Mutating a minibinder against the ribonuclease VapC

An arginine projects from a helix of VapC, a ribonuclease from an Akkermansiaceae bacterium, with aromatic residues on one side and aspartates on the other. A 75-residue minibinder lies across this site. All structures and binding effects described here are computed, and none has been measured.

Target sequence: MIRCLLDVNVLIALLDAGHAFHQRAHQWWAASSRAWASCPLTENGLVRIMSSTAYSKEDNFSVDDITARLSYFAEHTDHAFWIDDLTVRNTSRFQLSHLISSRHLTNVYLLALAVKNEGQLVTFDQHVPNHSVVGAEPRHLRVI

Starting binder: MLKIDDSDLLIPIDIVRAKKKGEKYNAFLVLREDGRIVLPIYDKKTKEWKEYEENPAEIAKKYGIDLDEILREYR

Computed backbone of the complex, before any changes:
Amino acid sequence: MIRCLLDVNVLIALLDAGHAFHQRAHQWWAASSRAWASCPLTENGLVRIMSSTAYSKEDNFSVDDITARLSYFAEHTDHAFWIDDLTVRNTSRFQLSHLISSRHLTNVYLLALAVKNEGQLVTFDQHVPNHSVVGAEPRHLRVI
Amino acid sequence: MLKIDDSDLLIPIDIVRAKKKGEKYNAFLVLREDGRIVLPIYDKKTKEWKEYEENPAEIAKKYGIDLDEILREYR
Repeated sequence: MIRCLLDVNVLIALLDAGHAFHQRAHQWWAASSRAWASCPLTENGLVRIMSSTAYSKEDNFSVDDITARLSYFAEHTDHAFWIDDLTVRNTSRFQLSHLISSRHLTNVYLLALAVKNEGQLVTFDQHVPNHSVVGAEPRHLRVI
Repeated sequence: MLKIDDSDLLIPIDIVRAKKKGEKYNAFLVLREDGRIVLPIYDKKTKEWKEYEENPAEIAKKYGIDLDEILREYR
């Protein structure tokens, strides 16, 4: 059984029933082991995005509301918290010389975290540059 | 205390759809394997989750939650 690091957009889609990709995220979730992980980047990203007026102008939830929602979900599911103990400066884990666009850097970091924890990054992004992560194999990435 | 096991499905419900006039609600739906429903709803004043197991249809009506709409999306 492999533990799945949910990228920010997958976690948002799962926790917001009104999200355009909610059904896709839930379909994957229900069929999975439901063993998942978060890290500071994904938790902070979820809370910042879902509480922002840019995300929902009519129904803007507070930081406290979204934090409570995340806590309840994590406490009542098979959740692990993975610490951010990687640096993109470490060339034994990252090969960034061929990274064409900085827009992928977060997914590169999250993939490396998943490799380190022997887990799997789950993302909607079909273009994660997995060659930028040393030791990344197909089992470390799931596109849903 | 509510116990959710591996056979139960915890469904985040749309907070907007749970909104009673002038109020927003942070809520989930727990769908048990045997078809029973539990509605955890967050109380902002106490900062506690109230997990309604009895009469979920009455609680859903109270909070403006459309159970039939939610359950149609999950099979």

That arginine is the target's Arg69, which hydrogen-bonds to the binder's Asn26 and to the backbone of its Ile13 and Ala27. Each step mutates the binder and compares the result with the reference, the best design so far, which is initially the starting sequence.

With L10Q+V16L+E73Q, predicted affinity decreases. The binder's Leu10 rests against target Phe73 and His76, whereas glutamine keeps only Phe73, and binder Ile4 also loses His76. Leu16 newly reaches target Asp59 and Phe61, and Gln73 forms a backbone hydrogen bond with target Gln23. These gains may not repay the lost hydrophobic contact.

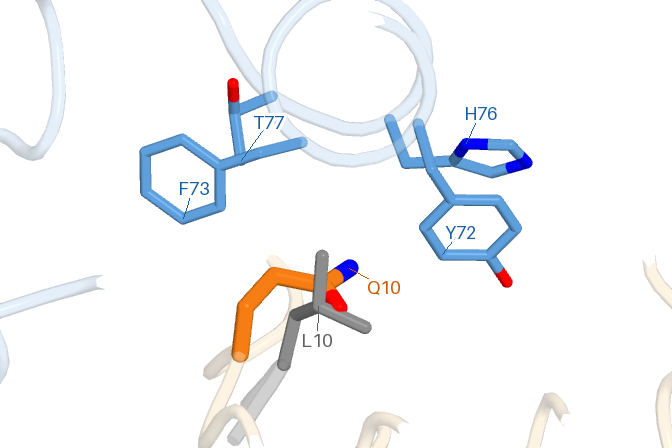
L10Q beside target Tyr72, Phe73, His76 and Thr77, with the old side chain gray, the new one orange and target residues blue. Here and below, any dashes link polar atoms that lie close in one sampled model; the text counts only contacts that most of the models share.

W49Y+E73K leaves predicted binding essentially unchanged, and the reference stays. The smaller ring at binder position 49 keeps target Arg69 and Tyr72 but gives up Ala68. Lys73 grazes target Gln23, and binder Tyr74 gains contact with target His22.

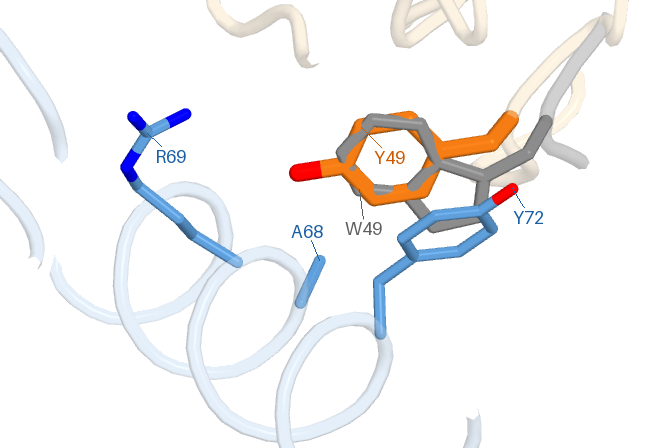
W49Y with target Ala68, Arg69 and Tyr72.

K47Q+E73D is also computed to be about neutral and is not kept. Glutamine gives up the salt bridge from binder Lys47 to target Asp64, while Asp73 only brushes target Gln23. That bridge appears dispensable, as solvent-exposed ion pairs often are.

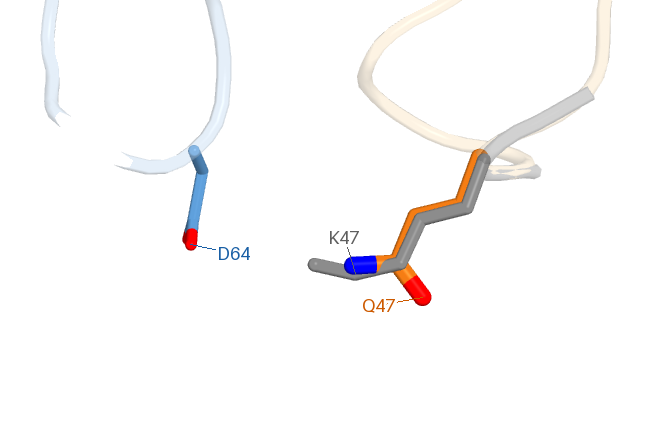
K47Q near target Asp64.

For A27Y, predicted binding is reduced. Alanine and tyrosine make the same backbone hydrogen bond to target Arg69, so the large ring adds no contact. The contacts do not explain the decline.

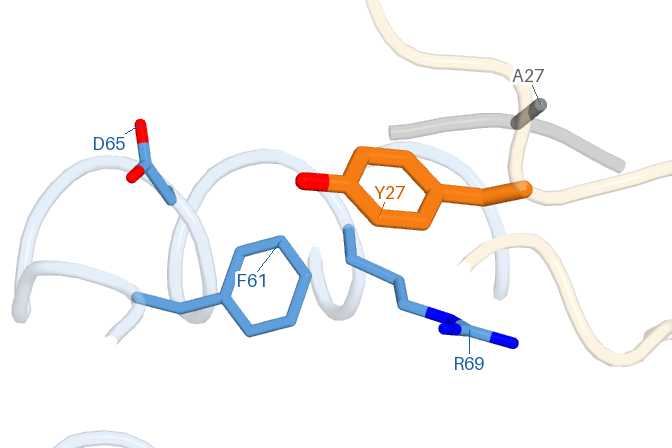
A27Y near target Phe61, Asp65 and Arg69.

L9F+K44E is computed to be strongly unfavorable, and the binder can no longer be placed reliably. Its Leu9 has no stable target contact in the reference, but its Lys44 forms a salt bridge with target Asp65. Glutamate would turn that attraction into repulsion, a plausible cause, though not one tested alone.

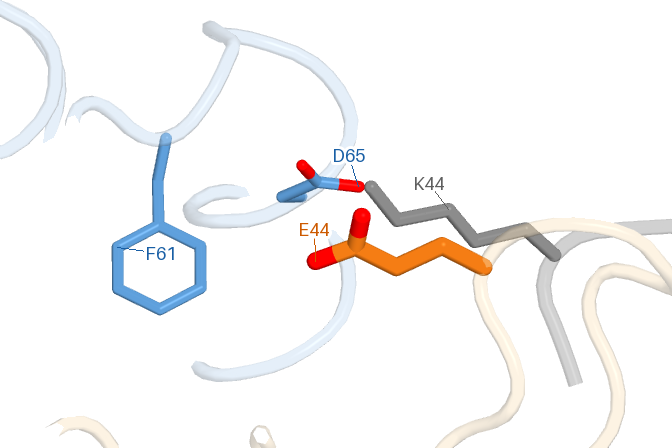
K44E with target Phe61 and Asp65.

Y42F makes the modelled interaction much weaker. Without the hydroxyl, the ring scarcely reaches target Ala68 and the binder shifts. Its Trp49 loses target Ala68 and Arg69, and its Glu51 loses a hydrogen bond to target Tyr72. New contacts, including a salt bridge from binder Asp14 to target Arg69, do not compensate. The hydroxyl seems to help position the binder.

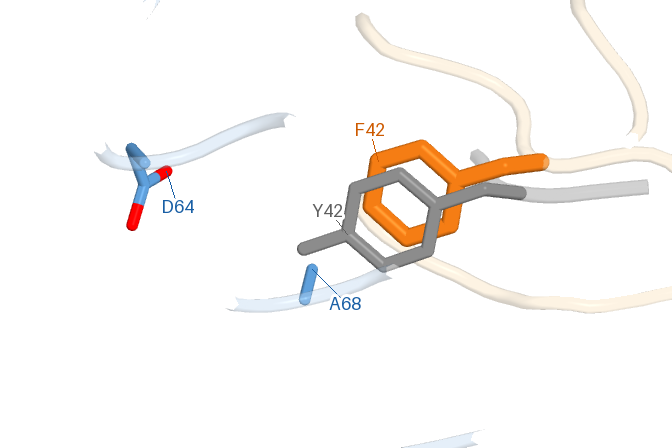
Y42F beside target Asp64 and Ala68.

Predicted affinity decreases sharply with I4T+F28E+K47Y, which yields no dependable model of the complex. In the reference, binder Ile4 touches target His76, Lys47 pairs with target Asp64, and Phe28 nestles among target Arg69, Tyr72 and Phe73. Burying a carboxylate in place of that ring is probably costly, although the other mutations may contribute.

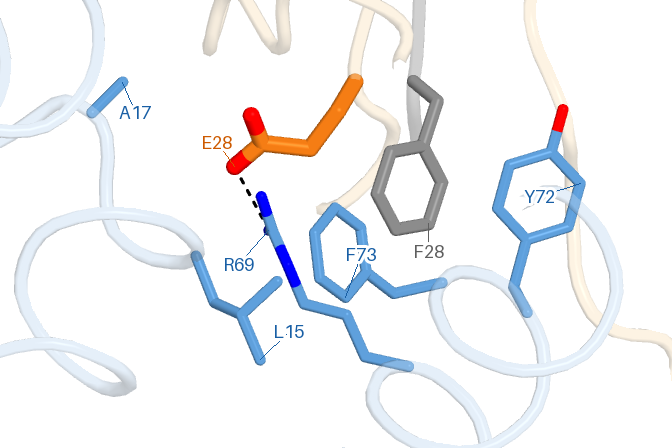
F28E among target Leu15, Ala17, Arg69, Tyr72 and Phe73.

With K44R+E73K, predicted affinity increases, and this design becomes the reference. Arg44 keeps the salt bridge to target Asp65 and also lies closely against it, as a broad guanidinium group can. Lys73 meets target Gln23, and binder Tyr74 gains target His22. Since E73K also appeared in a neutral pair, the arginine may matter more, but neither is tested alone.

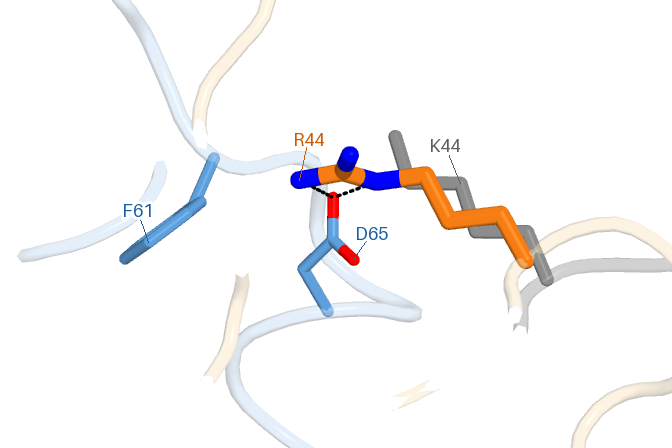
K44R with target Phe61 and Asp65.

D6S+A27G+P40A improves predicted binding, and all three mutations are carried forward. Binder position 6 trades a backbone hydrogen bond with target Arg34 for contact with Thr77 and Asp78, where neutral serine should fit better than aspartate. Gly27 only skims target Arg69, and Ala40 retains the proline's contact with target Tyr72. Binder Asp14 leaves target Ala17, reaches Phe61 and forms a salt bridge with Arg69. The credit cannot be divided among the mutations.

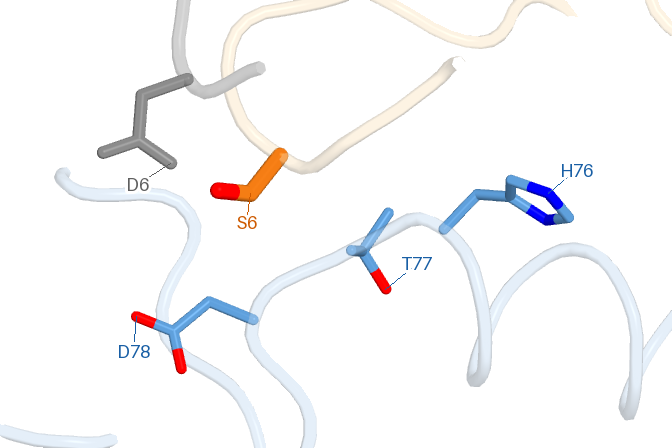
D6S near target His76, Thr77 and Asp78, with the old binder laid onto the new pose.

K24H+F28Y+W49E greatly reduces predicted binding and leaves the binder's placement uncertain. In the reference, Lys24 lies along the target loop from Asp59 to Phe61, Phe28 contacts target Leu15 as well as its earlier partners, and Trp49 covers target Ala68, Arg69 and Tyr72. Adding a hydroxyl and a charge to this largely hydrophobic patch may be the problem.

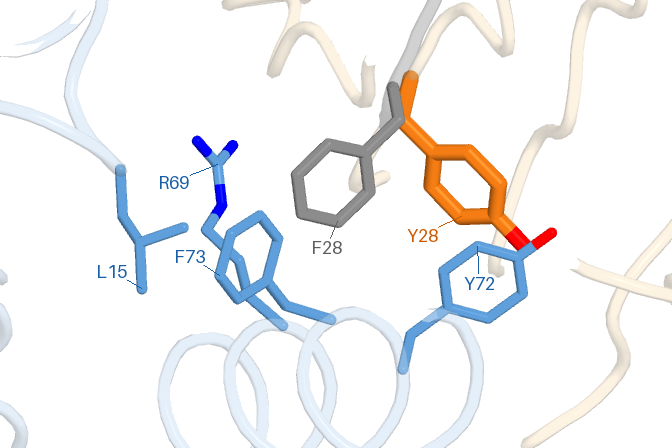
F28Y among target Leu15, Arg69, Tyr72 and Phe73, with the variant laid onto the earlier design's pose.

L9F, now on its own, is computed to be unfavorable. Binder Leu9 by this stage touches target Ala30 and Arg34, and phenylalanine adds His26 and Trp29. Elsewhere, binder Leu10 gains target His76 while Asp14 loses target Phe61. The bulkier ring may unsettle the fit, so more contact need not be better.

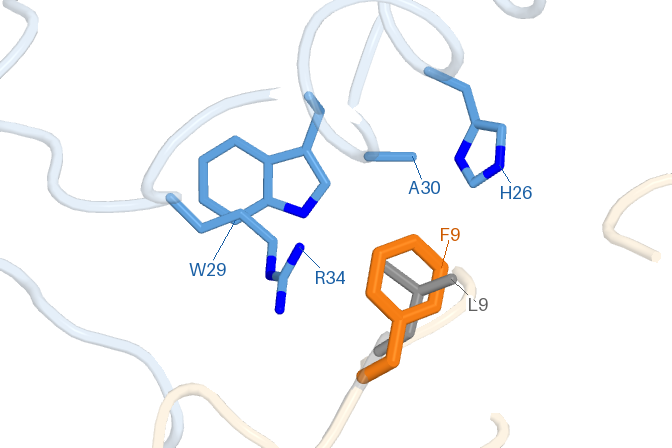
L9F beside target His26, Trp29, Ala30 and Arg34.

The modelled interaction gets weaker with E51R. Arginine still hydrogen-bonds to target Tyr72, but the binder's Ile4, Ser6 and Pro12 lose target His76, Asp78 and Ala17, respectively, even as its Leu10 gains His76. The cost may be indirect, since the local bond survives the charge reversal.

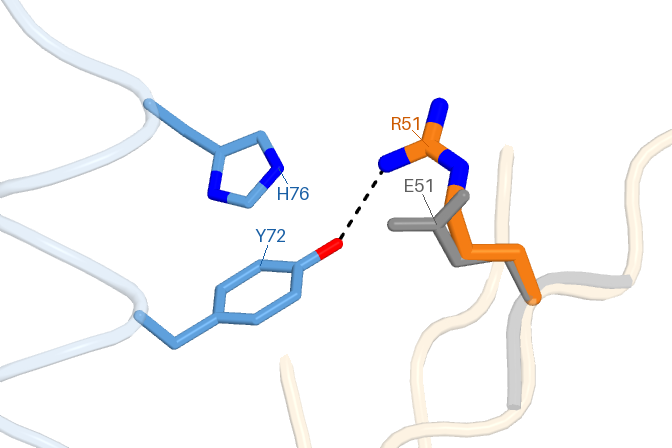
E51R with target Tyr72 and His76.

Y25Q increases predicted affinity and joins the reference. Tyrosine and glutamine both make only glancing contact with target Phe61, and binder Arg44 loses its close fit against target Asp65 while keeping the salt bridge. Nothing in these contacts accounts for the gain.

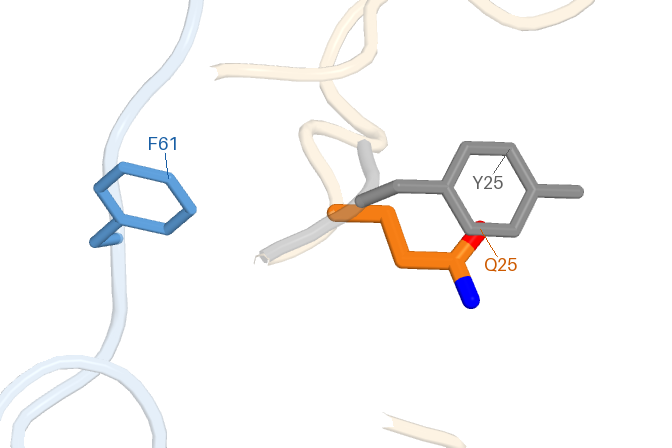
Y25Q near target Phe61.

K24I+Q25L is computed to be highly unfavorable. Binder Lys24 spans target Asp59 and Phe61, but isoleucine keeps only Phe61, and Leu25 remains as marginal as the glutamine. Binder Ser7 also loses its backbone hydrogen bond to target Arg34. Lysine probably suits this acidic loop by combining a long hydrocarbon stem with a positive tip.

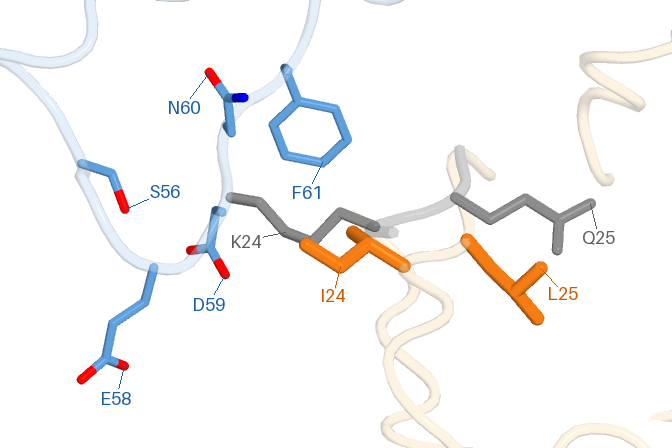
K24I+Q25L along target Ser56, Glu58, Asp59, Asn60 and Phe61.

Under L10A+Y74L, predicted affinity decreases steeply. Alanine keeps target Phe73 but cannot reach Tyr72 as binder Leu10 does. Binder Tyr74 hydrogen-bonds to target His22 and rests against both His22 and His26, whereas leucine merely brushes His26. Both mutations remove contact, and either could be responsible.

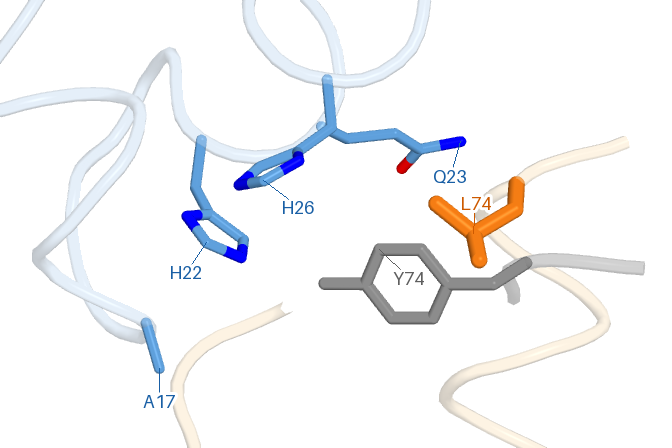
Y74L near target Ala17, His22, Gln23 and His26.

With L10E+K24M+Y74H, predicted binding is greatly reduced. Neither Glu10 nor His74 holds a lasting contact with the target, and the binder shifts, its Ser6 leaving target Thr77 and Asp78. Met24 preserves the contacts with target Asp59 and Phe61, which points toward positions 10 and 74, though the lost lysine charge may also count.

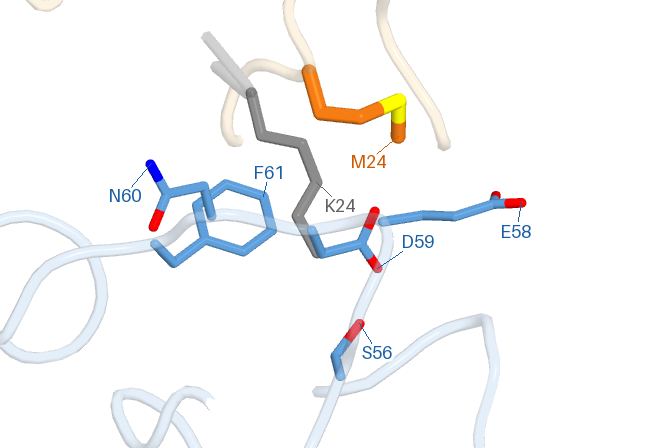
K24M along target Ser56, Glu58, Asp59, Asn60 and Phe61.

I4Y+R44M+Y74W makes the modelled interaction far weaker. Tyr4 keeps target His76 and adds a hydrogen bond to target Tyr72. However, methionine cannot form the salt bridge to target Asp65, and Trp74 retains target His26 while losing His22. Those lost polar bonds, and binder Ser6's departure from target Thr77 and Asp78, seem to outweigh the gain.

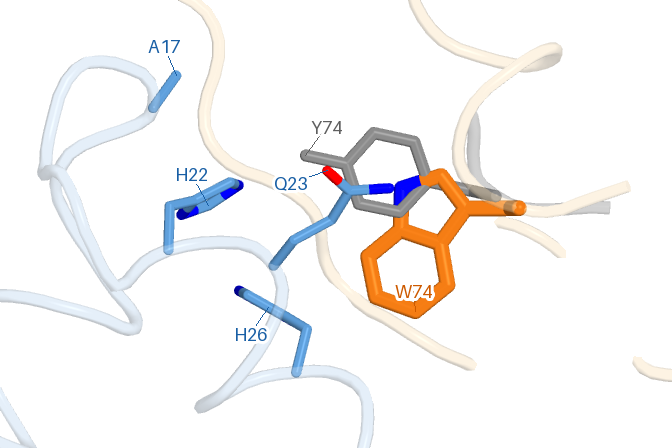
Y74W near target Ala17, His22, Gln23 and His26.

For N26P, predicted affinity decreases. Binder Asn26 hydrogen-bonds to target Arg69 and the backbone of Asp65. Proline sits against both and against Phe61, but makes neither bond. Although binder Gly27 gains a backbone bond to Arg69, nonpolar contact appears a poor substitute for the amide.

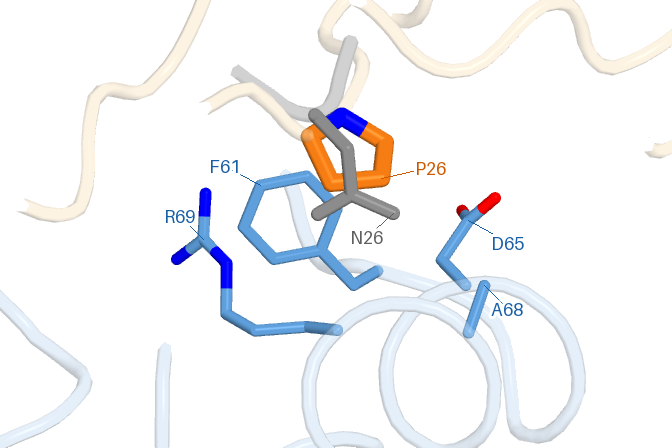
N26P among target Phe61, Asp65, Ala68 and Arg69.

The best design overall carries D6S+Y25Q+A27G+P40A+K44R+E73K. Its predicted binding is much improved over the start, and its interface is modelled with confidence.

Final binder: MLKIDSSDLLIPIDIVRAKKKGEKQNGFLVLREDGRIVLAIYDRKTKEWKEYEENPAEIAKKYGIDLDEILRKYR

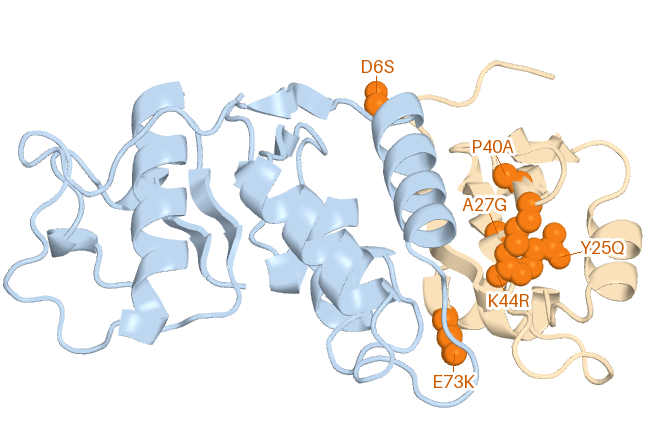
The final complex, with the target pale blue, the binder pale orange and side chains that differ from the start as orange spheres.

The predictions favor a binder that surrounds target Arg69 with polar partners: an amide at binder position 26, a carboxylate at 14 and the backbone at 13. Next to these, target Tyr72 and Phe73 favor hydrophobic cover from binder Leu10 and Phe28, with an aromatic ring at 49 and glutamate at 51 also meeting Tyr72. Tyrosine is preferred at binder position 42, where it hydrogen-bonds to target Asp64 in the final model, and at 74, facing target His22 and His26.

Near the target's acidic residues, the models favor a positive side chain at binder position 44 for Asp65, lysine at 24 for Asp59 and a small neutral residue at 6 beside Asp78, while the charge at 47 seems optional. They argue against extra bulk at binder positions 9 and 27, proline at 26, arginine at 51 and removal of the hydroxyl at 42. Acidic residues at 10, 28, 44 and 49 also look best avoided, although that evidence comes only from combined mutations.